How does a small helical protein grip a sheet where greasy side chains lie among charged ones? It must cover the nonpolar patches without stranding charges away from water. That is the problem posed by this target, a nuclear transport factor 2 family protein from Actinomycetota.

Target sequence: MTVGVDPTPCRALLEGIRARDGDRIAACFGPGAVLRALTPHQLREEHGPEAIADRYRYWLEPLAGFEVVEADATPIADRVRVRYWFRGRDPEKGPQENEHTAYATVESGRISALNLSCAGFRPAGPPDGSAA

Starting 94-residue minibinder: EEEEEDEEDLELLEEFEEKVLSALESGKKKDIEAVMDEFFIKFSKSKKSVAKKAFKIVQKILSEYGYDDDDSDEYNPRKYILEQIQIMLLSLIQ

Backbone model:
Amino acid sequence: MTVGVDPTPCRALLEGIRARDGDRIAACFGPGAVLRALTPHQLREEHGPEAIADRYRYWLEPLAGFEVVEADATPIADRVRVRYWFRGRDPEKGPQENEHTAYATVESGRISALNLSCAGFRPAGPPDGSAA
Amino acid sequence: EEEEEDEEDLELLEEFEEKVLSALESGKKKDIEAVMDEFFIKFSKSKKSVAKKAFKIVQKILSEYGYDDDDSDEYNPRKYILEQIQIMLLSLIQ
């Protein structure tokens, strides 16, 4: 009766993100899945697992020394809240960081919708997280 | 089943606006996250029409701060916070 949403496909998504493995990322999404991503000044939609994975490749692959600093996938009501904070080095801008907060719908063990807010890249602080 | 606002829905929307403004004023990440978590749960239990009205409230706040007419590329933490709340509400409307 009160079965919570299974976060497993979202945790698999986080592992795919950590690895920057677009094929693993695509595998987390159902065939009709939709990504809605609010980036600075633009809402983007990607339809289907391959287009979604390509969006993640665009975000993640340019960064040298890429790492996920913090991540979680937590059931909340009938969704899974997915959060991750990541860093990497841009060849021209130096250390950068970004964060995403998203709400996922899970159907049949796959993500069917992911609504995501993207902070945009900004200069990264020291690894100890001293910025306020 | 119609788009009908009862007293509980109106009270929820008023509480939402008050807490969003308060969290924006404080600027603390924990306060903003608490508001988002609280109202995600409350609006998930409501009709979609209530979440749509909450989305319009955030649009109104953006306009009152002048952020809907902002074509600057400068990072603005308050604008970003309001946009995060909008995407949260969009997830409930969709």

Every structure and binding outcome here comes from prediction, with nothing measured. Each mutant carries two replacements in the binder and is compared with the baseline, the best design so far.

Would D70N with S72G help or hurt the interaction with the target?

Result: Neither, by prediction. The binder's loop residues Asp70 and Ser72 only graze target His41. Afterwards, Asn70 has no lasting contact and Gly72 grazes target Pro40, so little seems to be at stake. The baseline stays.

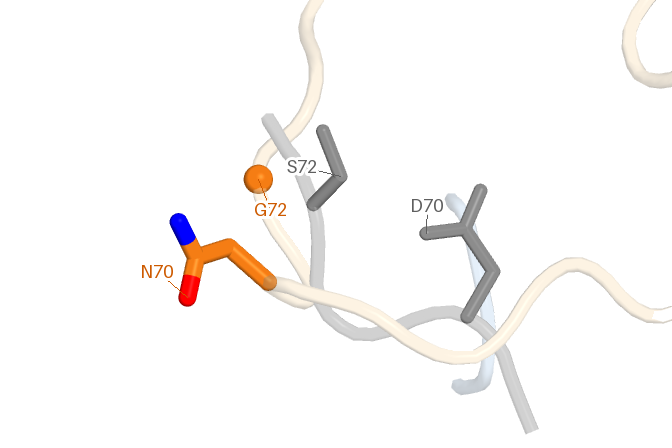
S72G and D70N, with the old binder overlaid on the new pose, old side chains gray and new ones orange; target residues, blue elsewhere, are too distant to draw. These views use one predicted model apiece and draw its polar contacts as dashes; the discussion ignores those that don't recur across predictions.

Is E33S with F40N an upgrade?

Result: No, more of a predicted sidegrade. Ser33 gives up a salt bridge to target Arg83. Phe40 lies against target Ile76, Ala77, Arg79 and Tyr103, whereas Asn40 keeps only Ile76. A new hydrogen bond from binder Tyr80 to the backbone of target Glu99 may compensate. Neither replacement is kept.

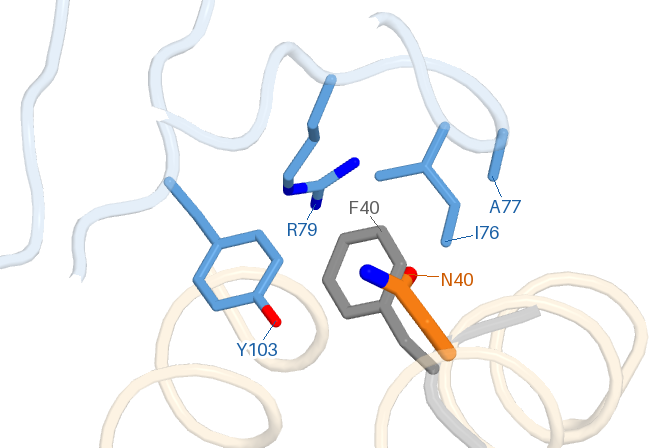
F40N beside target Ile76, Ala77, Arg79 and Tyr103.

Does R78N with M88F do anything to binding at all?

Result: Yes, it weakens predicted binding and is dropped. Binder position 78 has no stable contact either way, and Phe88 rests on target Tyr103 as methionine does. The contacts leave the loss unexplained.

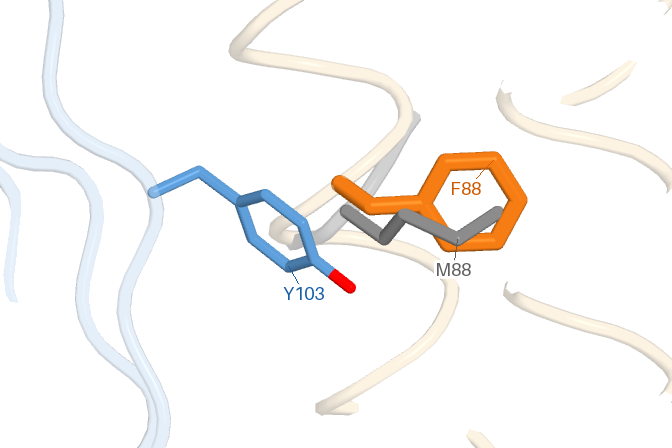
M88F beside target Tyr103.

Could you tell me whether I41E with S91E improves affinity?

Result: No, predicted affinity drops sharply. Binder Ile41 brushes target Ile76, while Ser91 sits against target Tyr103 and Asn115 and hydrogen-bonds through its backbone to Arg79. The mutant cannot be placed reliably, so crowding or buried charge is only a guess. The baseline stands.

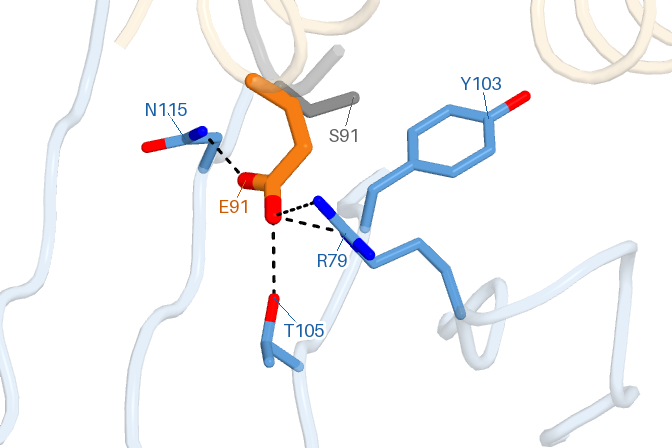
S91E with target Arg79, Tyr103, Thr105 and Asn115.

In which direction does E83F with Q84E push binding?

Result: Downward, in the model. Binder Glu83 leans on target Leu38, but Phe83 only skims Leu38, Pro40 and Ser117. Glu84 gains a hydrogen bond to target Thr101, and binder Tyr80 gains one to the backbone of target Glu99. Looser packing or the cost of burying Glu84 may outweigh these gains. Both replacements are discarded.

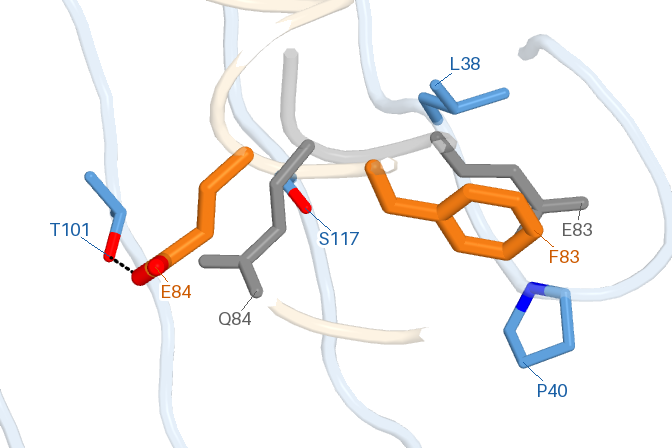
E83F and Q84E with target Leu38, Pro40, Thr101 and Ser117.

Is the mutant with S72D and I87L a weaker or stronger partner for the target?

Result: Weaker, the prediction suggests. Asp72 loses a faint touch on target His41. Leu87 keeps target Asn115, Leu116 and Ser117 but lets go of Leu38, perhaps because leucine branches farther from the backbone than isoleucine. The starting design remains the baseline.

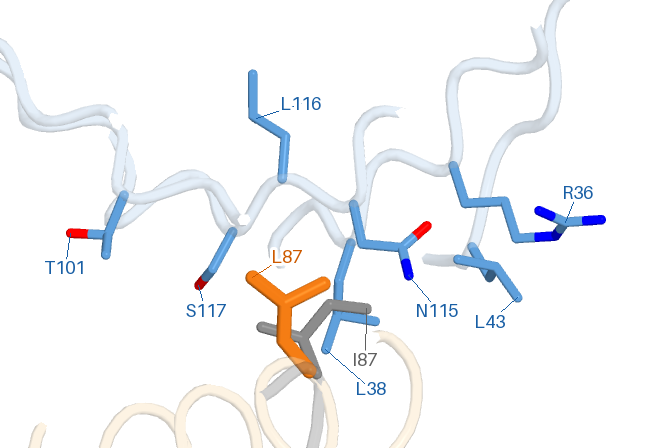
I87L with target residues including Leu38, Asn115, Leu116 and Ser117.

Would E33R with D73E help or hurt the interaction?

Result: Help, by prediction, and both enter the baseline. Arg33 trades a salt bridge with target Arg83 for packing against it, despite their like charges, while Glu73 loses a slight contact with target His41. Arginines can stack their flat ends, but these contacts do not clearly explain the gain.

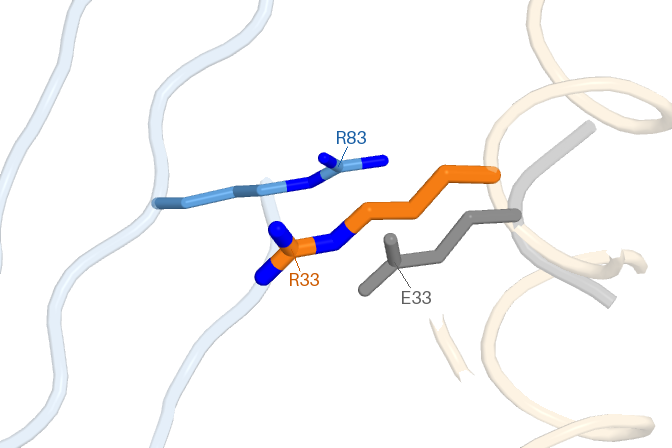
E33R beside target Arg83.

Is D70S with K79L an upgrade?

Result: No, a computed sidegrade, and it is not kept. Binder position 70 still has no steady partner. Lys79 grazes target Pro40, and Leu79 grazes Pro40 and His41, probably too lightly for its nonpolar surface to matter.

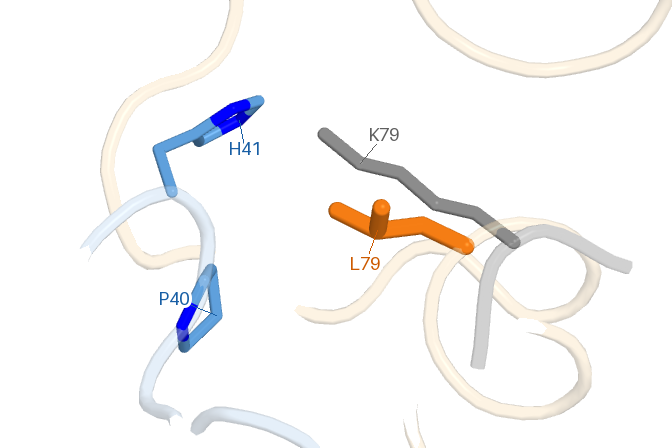
K79L near target Pro40 and His41.

Does I87T with M88P do anything to binding?

Result: Yes, it greatly weakens modelled binding and is rejected. Thr87 and binder Glu83 both lose target Leu38, although Pro88 still meets target Tyr103 and binder Ser91 gains a hydrogen bond to target Arg79. Proline may distort the binder's fourth helix, and threonine brings a hydroxyl to a spot previously filled by hydrocarbon.

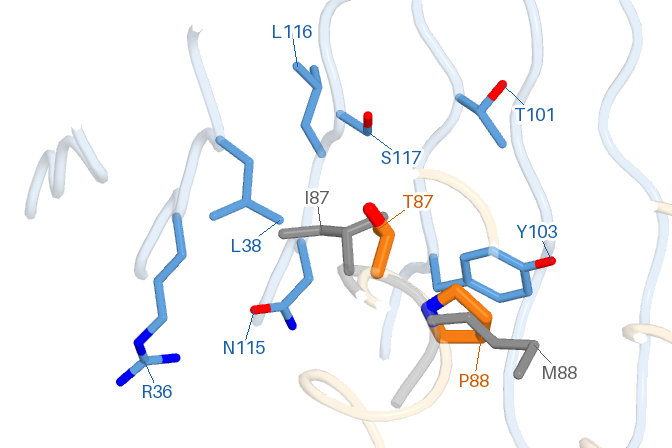
I87T and M88P with target residues including Leu38, Tyr103 and Asn115.

Could you say whether Y80W with E83M improves affinity?

Result: Yes, predicted affinity improves, and both are carried forward. Trp80 gives up tyrosine's hydrogen bonds to target Glu99 and Thr101, but keeps its packing against Glu99, Ser117, Cys118 and Ala119 and adds His100. Met83 reaches beyond target Leu38 to Thr39 and Pro40. Broader nonpolar coverage is a plausible reason, though neither replacement can be credited alone.

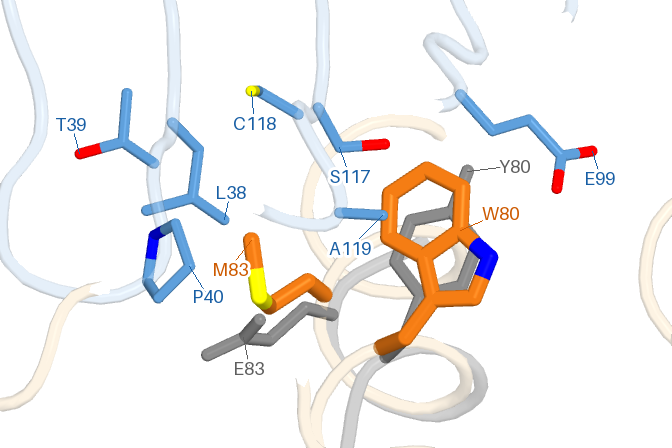
Y80W and E83M with target Leu38 to Pro40, Glu99 and Ser117 to Ala119.

In which direction does Q86K with M88F push binding?

Result: Steeply downward, as computed, so the baseline holds. Position 86 still brushes target Leu38, and position 88 still meets target Tyr103. However, binder Met36 and Ser91 lose that tyrosine, and Arg33 stops packing against target Arg83. A rigid ring may fit less well here than flexible methionine.

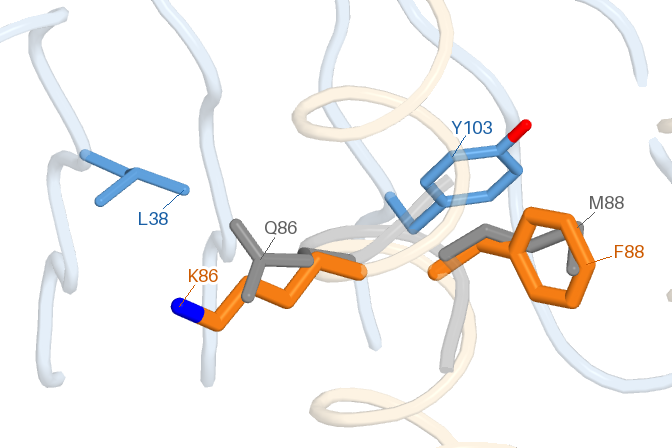
Q86K and M88F with target Leu38 and Tyr103.

Is the mutant with W80F and L92R a weaker or stronger partner?

Result: Apparently neither, in the model, and it is set aside. Phe80 keeps most of tryptophan's partners but loses target His100. Leu92 hardly reaches target Arg79; Arg92 forms a salt bridge with target Asp78 while approaching Arg79's positive charge. Binder Gln94 loses its hydrogen bond to target Arg36. Gains and losses may cancel.

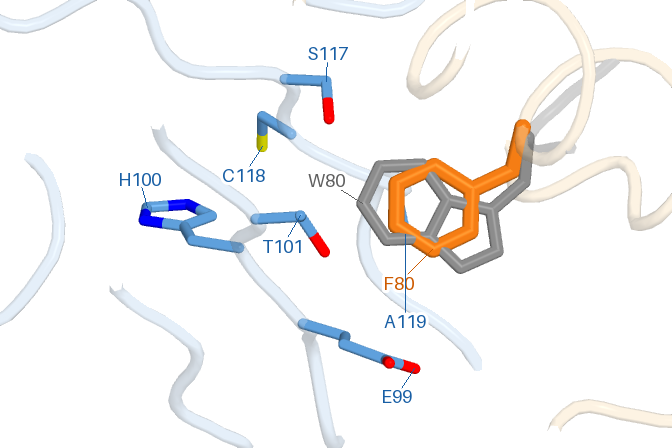
W80F with target Glu99 to Thr101 and Ser117 to Ala119.

Would Y75H with I87L help or hurt the interaction?

Result: Hurt, and badly, by prediction. His75 gains a hydrogen bond to target Arg122 but leaves Ala119. Leu87 again loses target Leu38, and binder Trp80 slips off target His100, Ser117 and Cys118. Leucine's shape is again suspect, though it is not tested alone. Neither replacement is kept.

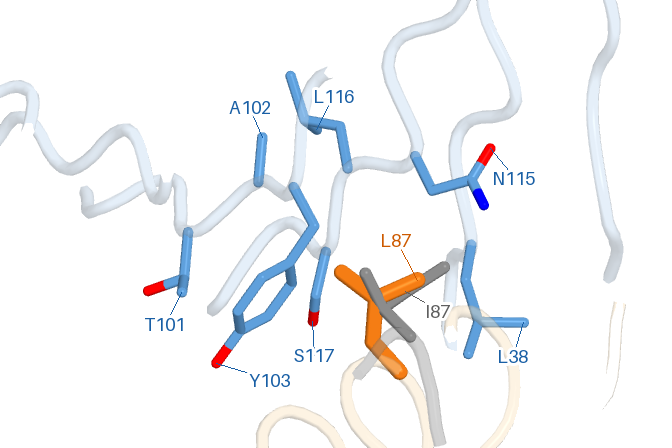
I87L with target residues including Leu38, Tyr103 and Ser117.

Is E73D with Q84M an upgrade?

Result: No, a large predicted downgrade. The shorter Asp73 loses target His41, and Met84 touches target Thr101 without glutamine's hydrogen bond. Binder Trp80 also loses target His100 and Ser117, while binder Lys29 nears the like charge of target Arg122. Any of these could contribute, and the baseline is unchanged.

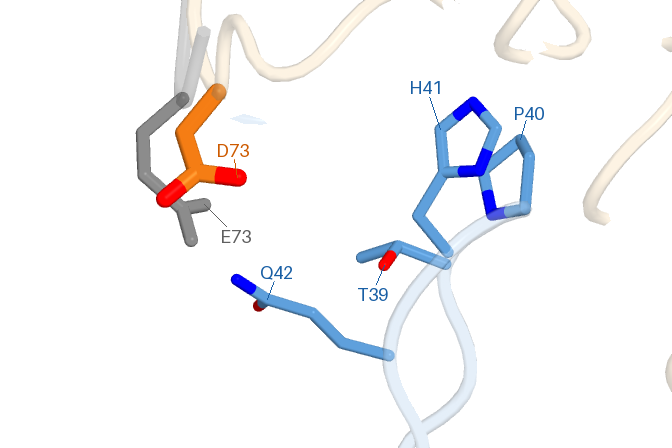
E73D near target Thr39, Pro40, His41 and Gln42.

Does R33F with Y75R do anything to binding at all?

Result: Yes, it is expected to weaken binding severely, and it is dropped. Phe33 stays against target Arg83 but cannot make the salt bridge to target Glu99 that Arg33 has in this baseline. Arg75 pairs with Glu99 instead and retains target Ala119 and Arg122, though the latter may repel it. Binder Trp80 loses target His100.

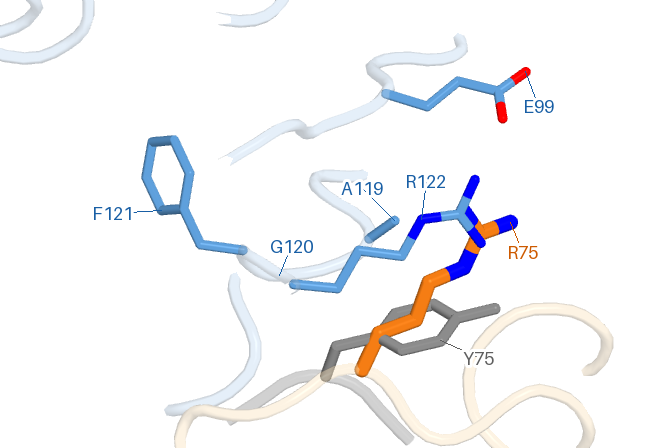
Y75R with target Glu99 and Ala119 to Arg122.

Would you tell me whether D71V with M88E improves affinity?

Result: No, computed affinity falls a long way, and both are discarded. Val71 loses the backbone hydrogen bond that Asp71 makes to target His41. Glu88 sets a charge against target Tyr103, probably at a cost in shed water. Binder Asp37 also leaves target Ile76, although Ser91 gains a hydrogen bond to target Arg79.

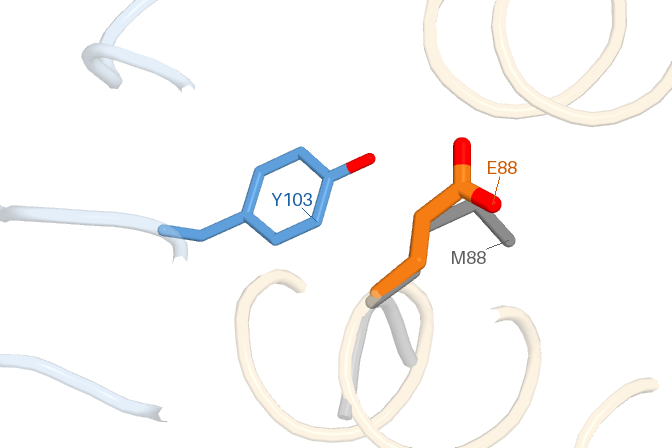
M88E beside target Tyr103.

In which direction does I87V with L90F push binding?

Result: Upward, by prediction, and both join the baseline. Val87 keeps isoleucine's partners, including target Leu38, and adds Tyr103. Leu90 merely skims target Arg36 and Asn115, whereas Phe90 settles against both, plus Leu38 and Leu43. The smaller valine may make room for the ring a helical turn away. Nearby contacts rearrange: binder Asp68 and Asp71 gain hydrogen bonds to target His41 and Thr39 respectively, while Glu73 leaves target His41 and Met83 leaves target Leu38.

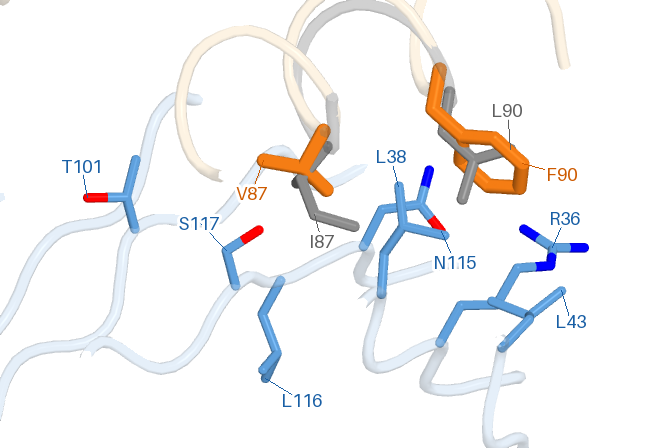
I87V and L90F with target residues including Arg36, Leu38, Leu43 and Asn115.

Is the mutant with R33E and Q84S a weaker or stronger partner?

Result: Much weaker, it appears from the model, and it is not kept. Glu33 regains the salt bridge to target Arg83 but forfeits those Arg33 now makes to target Glu70 and Glu99, although binder Lys29 picks up Glu70. Ser84 loses the hydrogen bond to target Thr101, and binder Met83 and Gln86 lose theirs to target Ser117 and Thr39. Either replacement could be responsible.

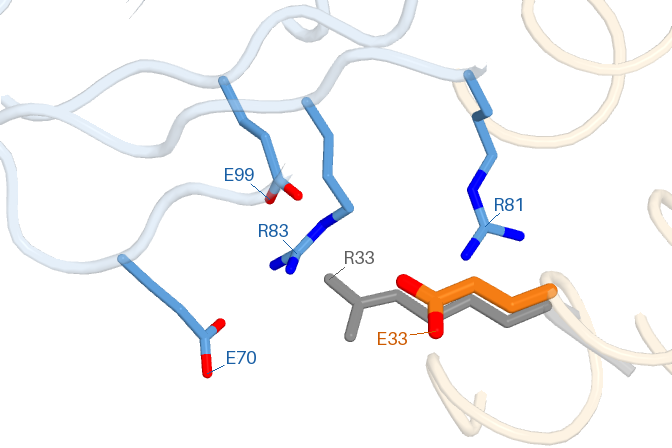
R33E with target Glu70, Arg81, Arg83 and Glu99.

The best design overall carries E33R, D73E, Y80W, E83M, I87V and L90F. It is predicted to bind far better than the start, with a confidently modelled interface.

Final sequence: EEEEEDEEDLELLEEFEEKVLSALESGKKKDIRAVMDEFFIKFSKSKKSVAKKAFKIVQKILSEYGYDDDDSEEYNPRKWILMQIQVMLFSLIQ

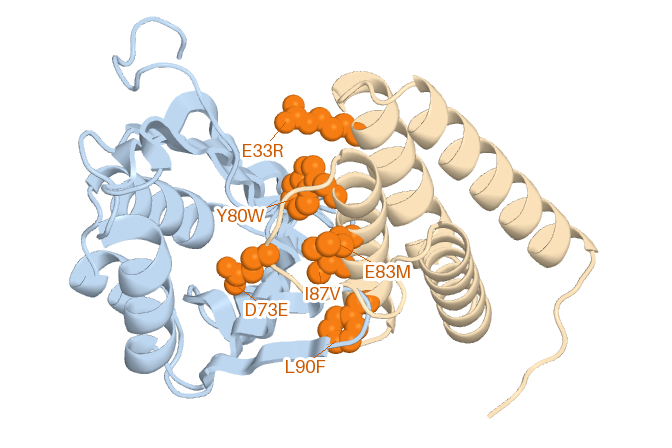
The final complex, with the target pale blue, the binder pale orange and side chains that differ from the start as orange spheres.

What does this target want from a binder?

The predictions favor a fourth helix with a largely nonpolar face: an aromatic at 80 over target Ser117 to Ala119, methionine at 83 by target Pro40, valine or isoleucine at 87 against target Leu38, methionine at 88 on target Tyr103, and phenylalanine at 90 reaching target Leu43. Binder Gln84 and Ser91 add hydrogen bonds to target Thr101 and Asn115. On the second helix, they favor arginine at 33 near target Glu70 and Glu99, and in the loop, aspartate at 71 beside target His41.

They disfavor leucine or threonine at 87, phenylalanine, proline or glutamate at 88, replacing binder Gln84 or Tyr75, and glutamates at 41 and 91 together. Because the replacements come in pairs, each preference at a single position remains an inference.